# Edits to a nanobody at its interface with a PIN domain protein

The starting design is a 112-residue nanobody (VHH) directed at a PIN domain protein from Terriglobia. All structures and binding effects described here come from computed models, not from measurement.

Target sequence: MVTYIDTNTVIFLHGGRLDRISTKAQGQIDTSDLAISPMVLLEIQMLYEKGKIKYDANRILSDLNQQIGLSVCQISMTSVVNSALAMSWTRDPGDRLITANAHANNESPLITSDRNIQDHYQNTIW

Starting nanobody: EVQLVESGGGLVQAGGSLRLSCVASGIILSNKRLAWYRQPPGNERDWVATIGSSSTNYADSVKGRFTVSRDNAKNTLYLQMNSLEPEDTATYYCWDFFRQIWGQGTLVTVSS

Modelled complex:
């Protein structure tokens, strides 16, 4: 079973900030294979460009691929966007595509602390 | 208390094989993610391989030669090392990312 994780969780994992990740989310991460939407990579890169984080997306992905086996989802953008078309509860393209990616993968679990996503995607874990 | 204990290291000639073990106590390893690292003499620890719930990942330098596996009944992680080269000489450690626990290490020496 593959569990998807959001941008903030990736950053916390890379930074060793397990204290910022709930006990329930830590349990799920510890026992499942992990993946991200490609949109998560883009969001990481933009945070790096704004000076909000120390490492760029390629470095963070490489480190976490080695340390915890993190992979990038390979399903088509068309499939993700088709799932996103009905998600009118958010106008944030990042949140929408990240949520739609998990949904398009057989409604896979998504680890997120974002309350708006939690309210609208039934298979969130936090 | 969680502990990881490695064993199976030793002296082997180039081209040879060894199997390392990492026995866990205080946790059940089933589905948990664990990694093998190695520290060559005088150098920093290098990543070797990671085993997750249903996936494995390897450093380029060991792909095709090393295989990580687990035996849930024995609560043990294995590293099968084939076609060993002198550059594989190192102390090998198992690592638990979430608990931040290293084992004591087991020394592998590959002679030319």
């Amino acid at each position: 079973m593959v569990t998807y994780i959001d941008t903030n969780t990736v950053i916390f994992l890379h930074g060793g900030r397990l204290d910022r990740i709930s006990t329930k989310a830590q349990g799920q991460i510890d026992t499942s294979d992990l993946a991200i939407s490609p949109m998560v990579l883009l969001e990481i890169q933009m945070l790096y460009e704004k000076g909000k984080i120390k490492y760029d997306a390629n470095r963070i992905l490489s480190d976490l691929n080695q340390q915890i086996g993190l992979s990038v989802c390979q399903i088509s953008m068309t499939s993700v966007v088709n799932s996103a078309l009905a998600m009118s509860w958010t106008r944030d393209p990042g949140d929408r595509l990240i949520t739609a990616n998990a949904h398009a993968n057989n409604e896979s679990p998504l680890i997120t602390s974002d309350r708006n996503i939690q309210d609208h995607y039934q298979n969130t874990i936090w | 208390e969680v502990q990881l204990v490695e064993s199976g290291g030793g002296l082997v000639q180039a081209g040879g094989s060894l199997r390392l073990s990492c026995v866990a106590s205080g946790i059940i390893l089933s589905n948990k993610r664990l990694a093998w690292y190695r520290q060559p003499p005088g150098n920093e620890r290098d990543w070797v391989a990671t085993i997750g719930s249903s996936s494995t990942n390897y450093a380029d330098s060991v792909k095709g030669r090393f295989t990580v596996s687990r035996d849930n009944a024995k609560n043990t992680l294995y590293l099968q090392m084939n076609s060993l080269e002198p550059e594989d000489t190192a102390t090998y450690y198992c690592w638990d990312f979430f608990r931040q626990i290293w084992g004591q290490g087991t020394l592998v020496t590959v002679s030319s």

Residues are numbered sequentially along each chain, not by an antibody scheme. The nanobody sits across two target segments, Q26 to L34 and L64 to G69, and also reaches L13 and L18. In CDR1, K32 rests against target D30, while R33 hydrogen-bonds to the backbone of target I29, S32 and I68. CDR2 residues S53, S54 and S55 gather around target D33, and N57 bonds to target N65. Framework W47 and CDR2 T50 bond to the backbone of target Q66. In CDR3, F97 and F98 cover a largely hydrophobic patch, and R99 forms a salt bridge with target D30.

Each mutant is made from, and compared with, the best design so far, called the parent.

## 1. F97V

If F97V is tested, it should come out far behind the parent. The F97 ring in CDR3 lies against target L13, Q67 and I68, whereas the valine mutant cannot be placed reliably on the target. Valine is hydrophobic but short, and probably cannot span this patch.

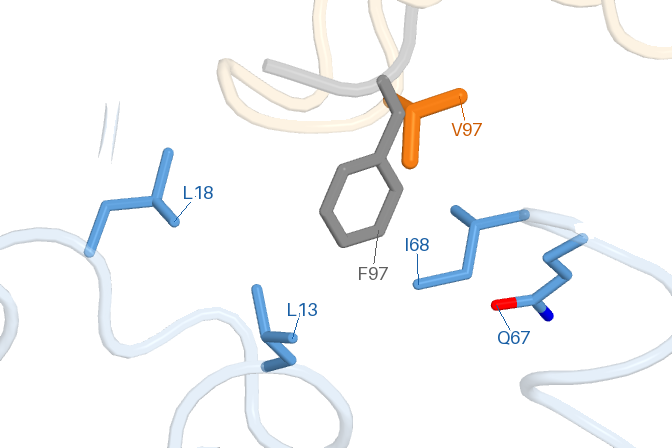
F97V near target L13, L18, Q67 and I68, with the old side chain in gray, the new one in orange and target residues in blue. Here and below, any dashes link polar atoms that lie close in one sampled model; some don't hold up in repeat predictions, and the text doesn't count them.

## 2. S55R

For this binder, S55R is predicted to help binding. The CDR2 serine offers only a hydrogen bond to target D33. Arginine forms a salt bridge with that aspartate and reaches on to bond with target S71 and the backbone of target L34. Binder S53 gains bonds to D33, although N57 loses its bond to target N65. Complementary charge and longer reach plausibly account for the gain, and S55R is carried forward.

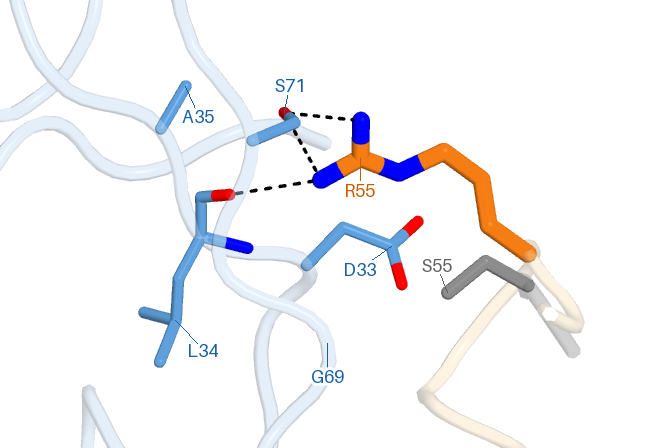
S55R with target D33, L34 and S71.

## 3. N31L

N31L, compared with the parent, is predicted to reduce affinity sharply. N31 in CDR1 only grazes target D30, T31 and S32, yet the leucine mutant has no dependable pose. Such light contacts do not explain the loss, though a hydrophobic side chain may be ill suited to this polar edge.

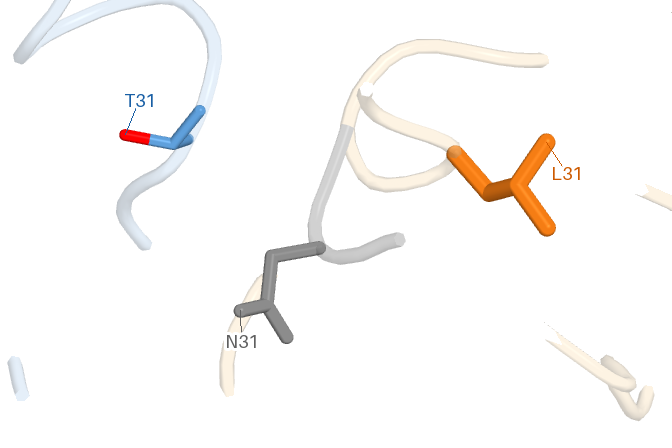
N31L, laid onto the parent's pose, beside target T31.

## 4. R33S+S53K+R55K+F97P

Predicted affinity after R33S+S53K+R55K+F97P stands far below that of the parent. No trustworthy complex emerges. Serine lacks the reach of binder R33 toward the target backbone, the lysines alter the bonding groups around target D33, and proline removes the F97 ring. Any of these could contribute.

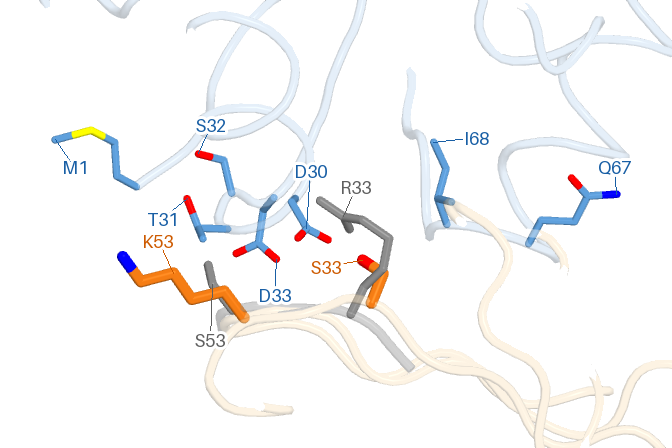
R33S and S53K near target D30, S32, D33 and I68.

## 5. S54D+N57Y+F98L+R99Y

S54D+N57Y+F98L+R99Y should fall well behind the parent if tested. The model finds no convincing pose. S54D puts a negative charge where serine bonded to target D33, and N57Y enlarges a residue that scarcely meets the target. F98L removes a ring from the hydrophobic patch, while R99Y gives up the salt bridge to target D30. Their effects cannot be separated.

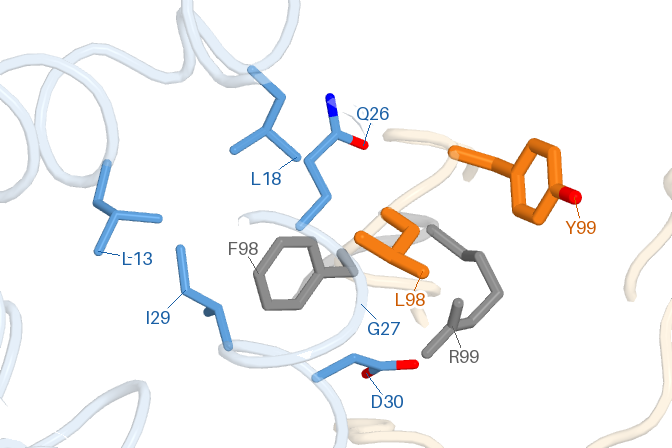
F98L and R99Y near target L13, L18, Q26, I29 and D30.

## 6. R55Q

R55Q is expected to hinder binding. Glutamine still lies against target D33 and bonds to it through its own backbone, but the salt bridge and the bonds to target L34 and S71 disappear. Binder S53 also loses bonds to D33. A shorter, neutral amide apparently cannot sustain the network around arginine.

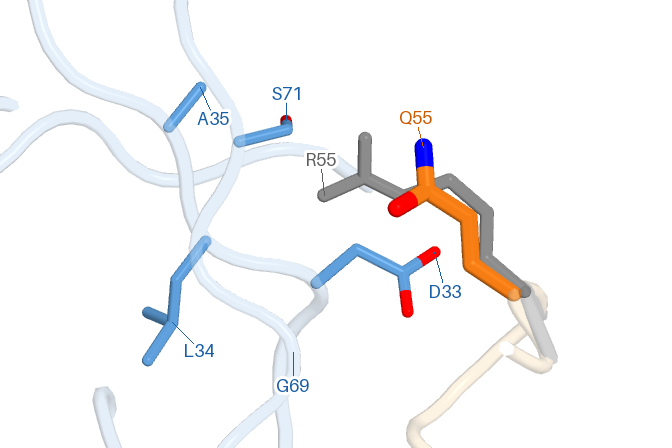
R55Q with target D33, L34 and S71.

## 7. F98V

Relative to the parent, F98V is predicted to lower affinity. F98 in CDR3 spreads over target L13, L18, Q26, I29 and D30, and valine retains only D30. In CDR2, S53 and R55 also lose backbone bonds to target D33. The large ring seems both to cover the hydrophobic surface and to steady the wider interface.

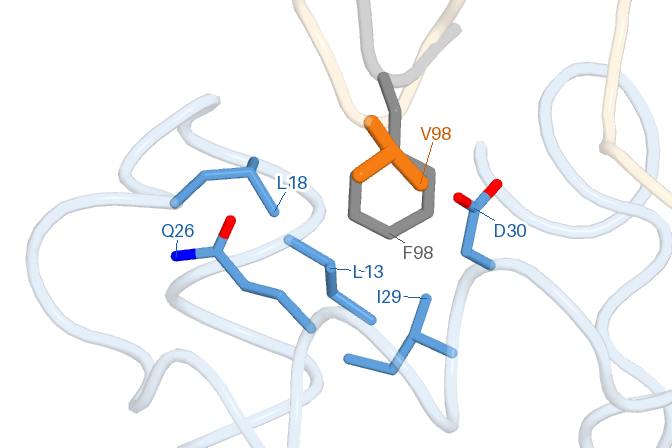
F98V with target L13, L18, Q26, I29 and D30.

## 8. R55Y

Modelled affinity after R55Y is far below the parent's. Tyrosine lies against target D33 and G69 and bonds to the backbone of target I68 and G69, but arginine's salt bridge and its bonds to target L34 and S71 are gone. Binder T50 and S53 lose contact with target I68 and S32, respectively. The rigid ring may fit only by disturbing its CDR2 neighbours.

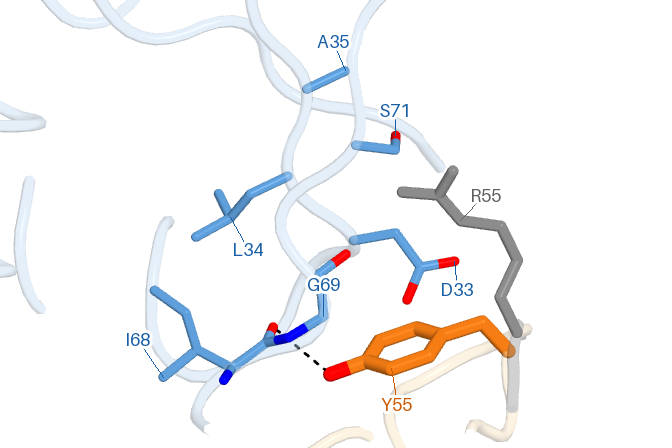
R55Y with target D33, L34, I68, G69 and S71.

## 9. N31D

If tested, N31D should come out about level with the parent. Aspartate settles against target T31, which asparagine only brushed, but makes no hydrogen bond or salt bridge. This edge appears to tolerate a polar residue of similar size, even a charged one. The edit is not kept.

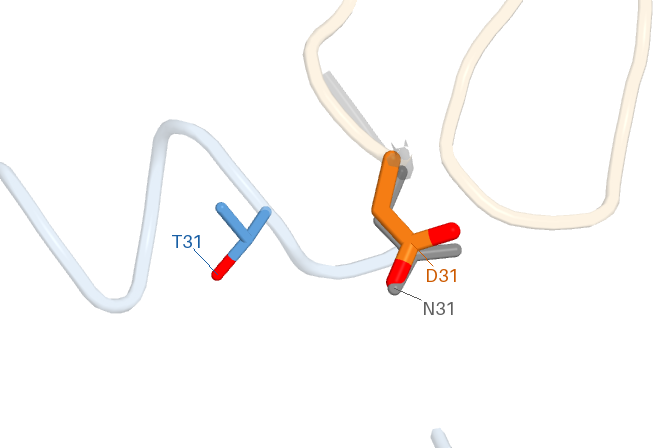
N31D beside target T31.

## 10. F97Q

For this nanobody, F97Q is predicted to hinder binding severely. With the ring removed from target L13, Q67 and I68, no reliable pose remains. Glutamine is longer than valine, but its polar amide is probably a poor partner for leucine and isoleucine.

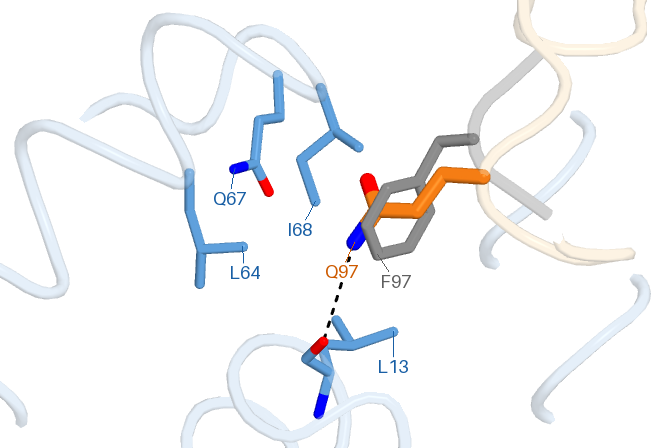
F97Q near target L13, L64, Q67 and I68.

## 11. R33K

R33K is predicted to enhance affinity over the parent. Lysine keeps this CDR1 position's backbone bonds to target I29 and S32 and its contact with target L34 and I68, while trading the backbone bond to I68 for one to target D30. Its compact amine may fit this cluster of backbone oxygens better than a broad guanidinium group. Binder N57 regains its bond to target N65. The gain comes even though S53 and R55 lose bonds to target D33, including the salt bridge. R33K joins S55R in the parent.

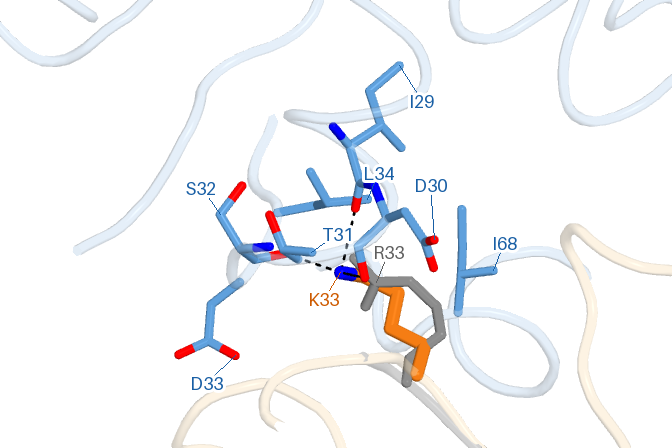
R33K with target I29, D30, S32, L34 and I68.

## 12. G52L

After G52L, computed affinity stands below that of the parent. G52 in CDR2 has little contact with the target, whereas leucine reaches target I68 and G69. Binder K33 and F98 also add contacts. However, T50 loses target I68, and S53 and S54 lose their backbone bonds to target D33. The added bulk probably shifts the loop.

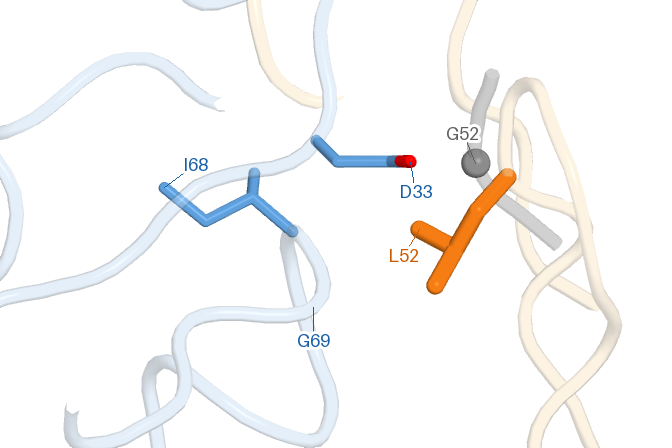
G52L with target D33, I68 and G69.

## 13. S54G

S54G should finish roughly level with the parent in a test. The serine hydroxyl's bond to target D33 is lost, but the backbone bond persists, and binder S53 and R55 pick up backbone-mediated bonds to D33. These may compensate for the missing hydroxyl. The parent keeps S54.

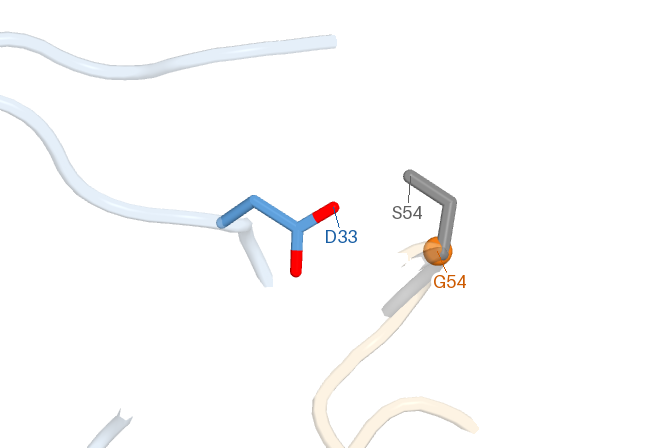
S54G beside target D33.

## 14. G52M

The prediction for G52M is that it hinders binding. Methionine touches target G69, and binder K33, W95 and F98 gain contacts with target D30, Q67 and L13, respectively, but N57 loses its bond to target N65. The contacts alone do not explain the decline. Together with G52L, it suggests that the loop favors glycine's small size or backbone freedom.

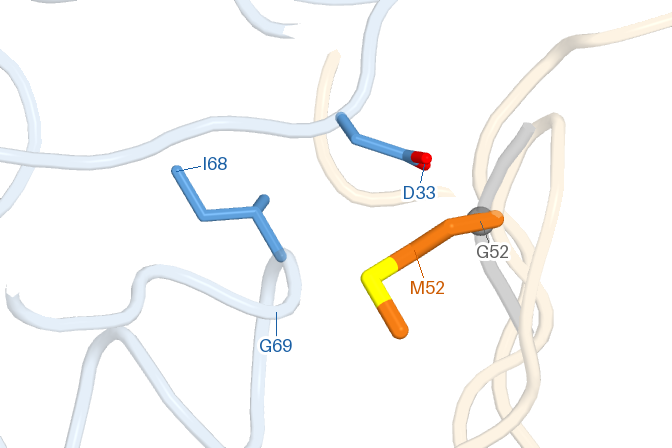
G52M with target D33, I68 and G69.

## 15. N31L+T50I+F97S+F98Q

Compared with the parent, N31L+T50I+F97S+F98Q is predicted to reduce affinity greatly. The mutant has no credible placement. Both CDR3 rings become polar residues, T50I removes a hydroxyl at the position bonding to target Q66, and N31L repeats an edit that fared badly alone. No single edit can be assigned the loss.

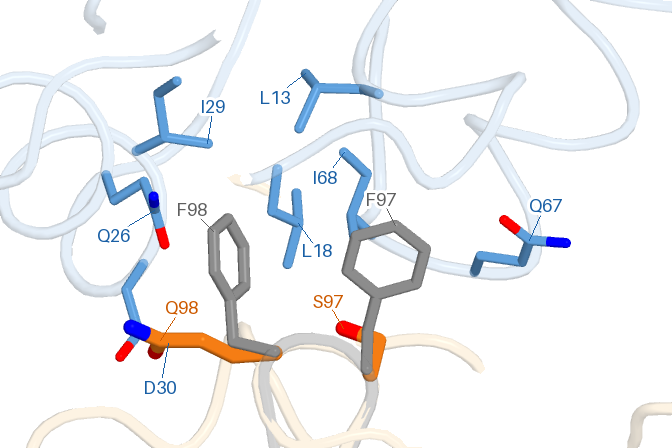
F98Q and F97S, laid onto the parent's pose, near target L13, L18, I29, Q67 and I68.

## 16. I28T+N31K+S53D+R55S

Predicted affinity after I28T+N31K+S53D+R55S stands above that of the parent. Binder position 28 makes no steady target contact before or after, and K31 rests against target T31 as asparagine does in the parent. D53 keeps the contact with target S32 and the backbone bond to target D33, despite bringing like charges close. S55 gives up arginine's bonds to target L34 and S71 and bonds to D33 instead.

The contacts do not explain the gain, and no edit is isolated. Arginine had already lost its salt bridge after R33K, which may have made it easier to replace. All four edits are carried forward with R33K.

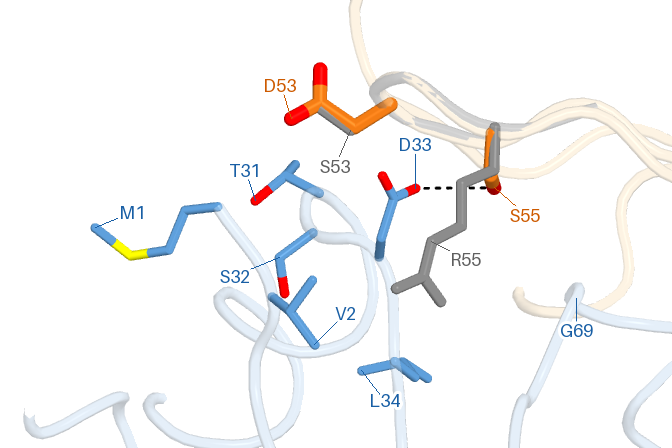
S53D and R55S with target S32, D33 and L34.

## 17. G52K+S54Y+F98Y+R99H

If G52K+S54Y+F98Y+R99H is tested, it should trail the parent by a wide margin. Its pose cannot be established. G52K and S54Y add bulk to the loop beside target D33, F98Y brings a hydroxyl to the hydrophobic patch, and R99H replaces the salt-bridge partner of target D30 with a shorter, mostly neutral residue. Which matters most is unresolved.

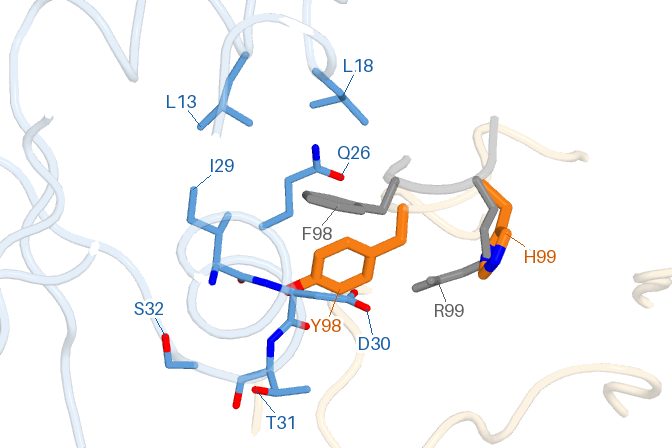
F98Y and R99H, laid onto the parent's pose, near target L18, Q26, I29 and D30.

## 18. F97L

For this binder, F97L is expected to hinder binding strongly. Leucine retains contact with target I68 but loses target L13 and Q67. Taken with valine and glutamine, this suggests that the site needs the breadth of an aromatic ring, and that hydrophobicity alone is insufficient.

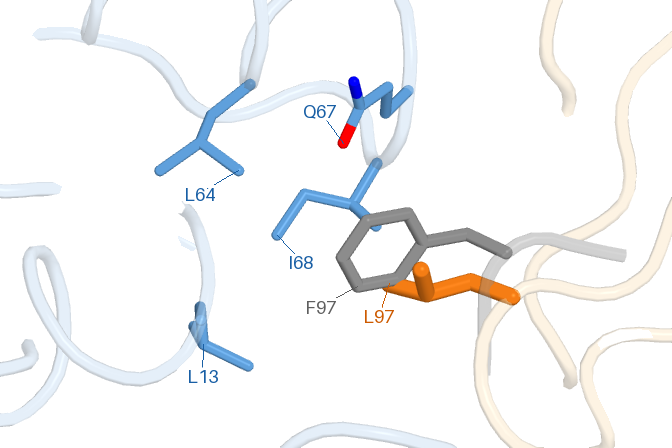
F97L with target L13, L64, Q67 and I68.

## 19. K32R+L34M+D53S+F97Y

K32R+L34M+D53S+F97Y, compared with the parent, is predicted to reduce affinity. Binder R32 adds a salt bridge to target D30, while binder position 34 still makes no steady target contact. S53 keeps aspartate's contacts without the nearby like charge. Y97 lies against target L18, Q67 and I68 and bonds to the backbone of target L13, and binder K33 rearranges its contacts with D30. These mostly favorable-looking changes do not explain the decline. A polar hydroxyl in the hydrophobic patch may carry a cost, but F97Y is not tested alone.

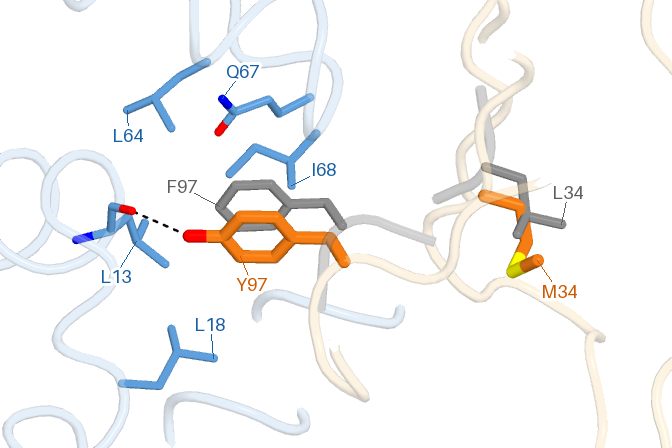
F97Y and L34M with target L13, L18, Q67 and I68.

## The final design and what the target favors

The best design overall is mutant 16, predicted to bind far better than the starting nanobody and modelled with a confident interface. It differs from the start by I28T+N31K+R33K+S53D, with position 55 back at serine.

Final nanobody: EVQLVESGGGLVQAGGSLRLSCVASGITLSKKKLAWYRQPPGNERDWVATIGDSSTNYADSVKGRFTVSRDNAKNTLYLQMNSLEPEDTATYYCWDFFRQIWGQGTLVTVSS

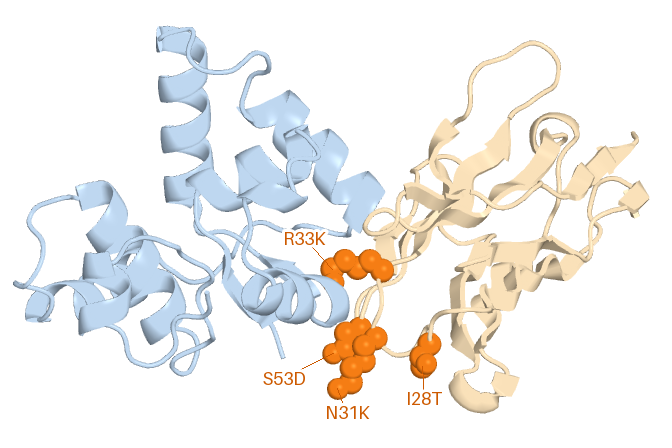
The final complex, with the target in pale blue, the binder in pale orange and side chains that differ from the start as orange spheres.

The predictions favor phenylalanine at binder positions 97 and 98, covering the patch around target L13, L18, I29 and I68. Position 97 is especially sensitive, with every single replacement tried causing a large predicted loss. At binder position 33, lysine is preferred to arginine for bonding to the target backbone from I29 to S32.

Around target D33, the models favor a CDR2 loop with glycine at 52 and hydrogen bonds from positions 53 to 55, partly through the backbone. Serine or glycine serves at 54. Arginine or serine suits 55, depending on the other edits present. At binder position 31, asparagine and aspartate are tolerated, and lysine appears in the best design. The final interface also retains W47 and T50 at target Q66, N57 at target N65, and K32 and R99 at target D30, although none of these is tested individually.

The predictions argue against smaller side chains at 97 and 98, bulk at 52, leucine at 31, and glutamine or tyrosine in place of arginine at 55. New contacts at an edited position are not enough when its neighbours lose theirs.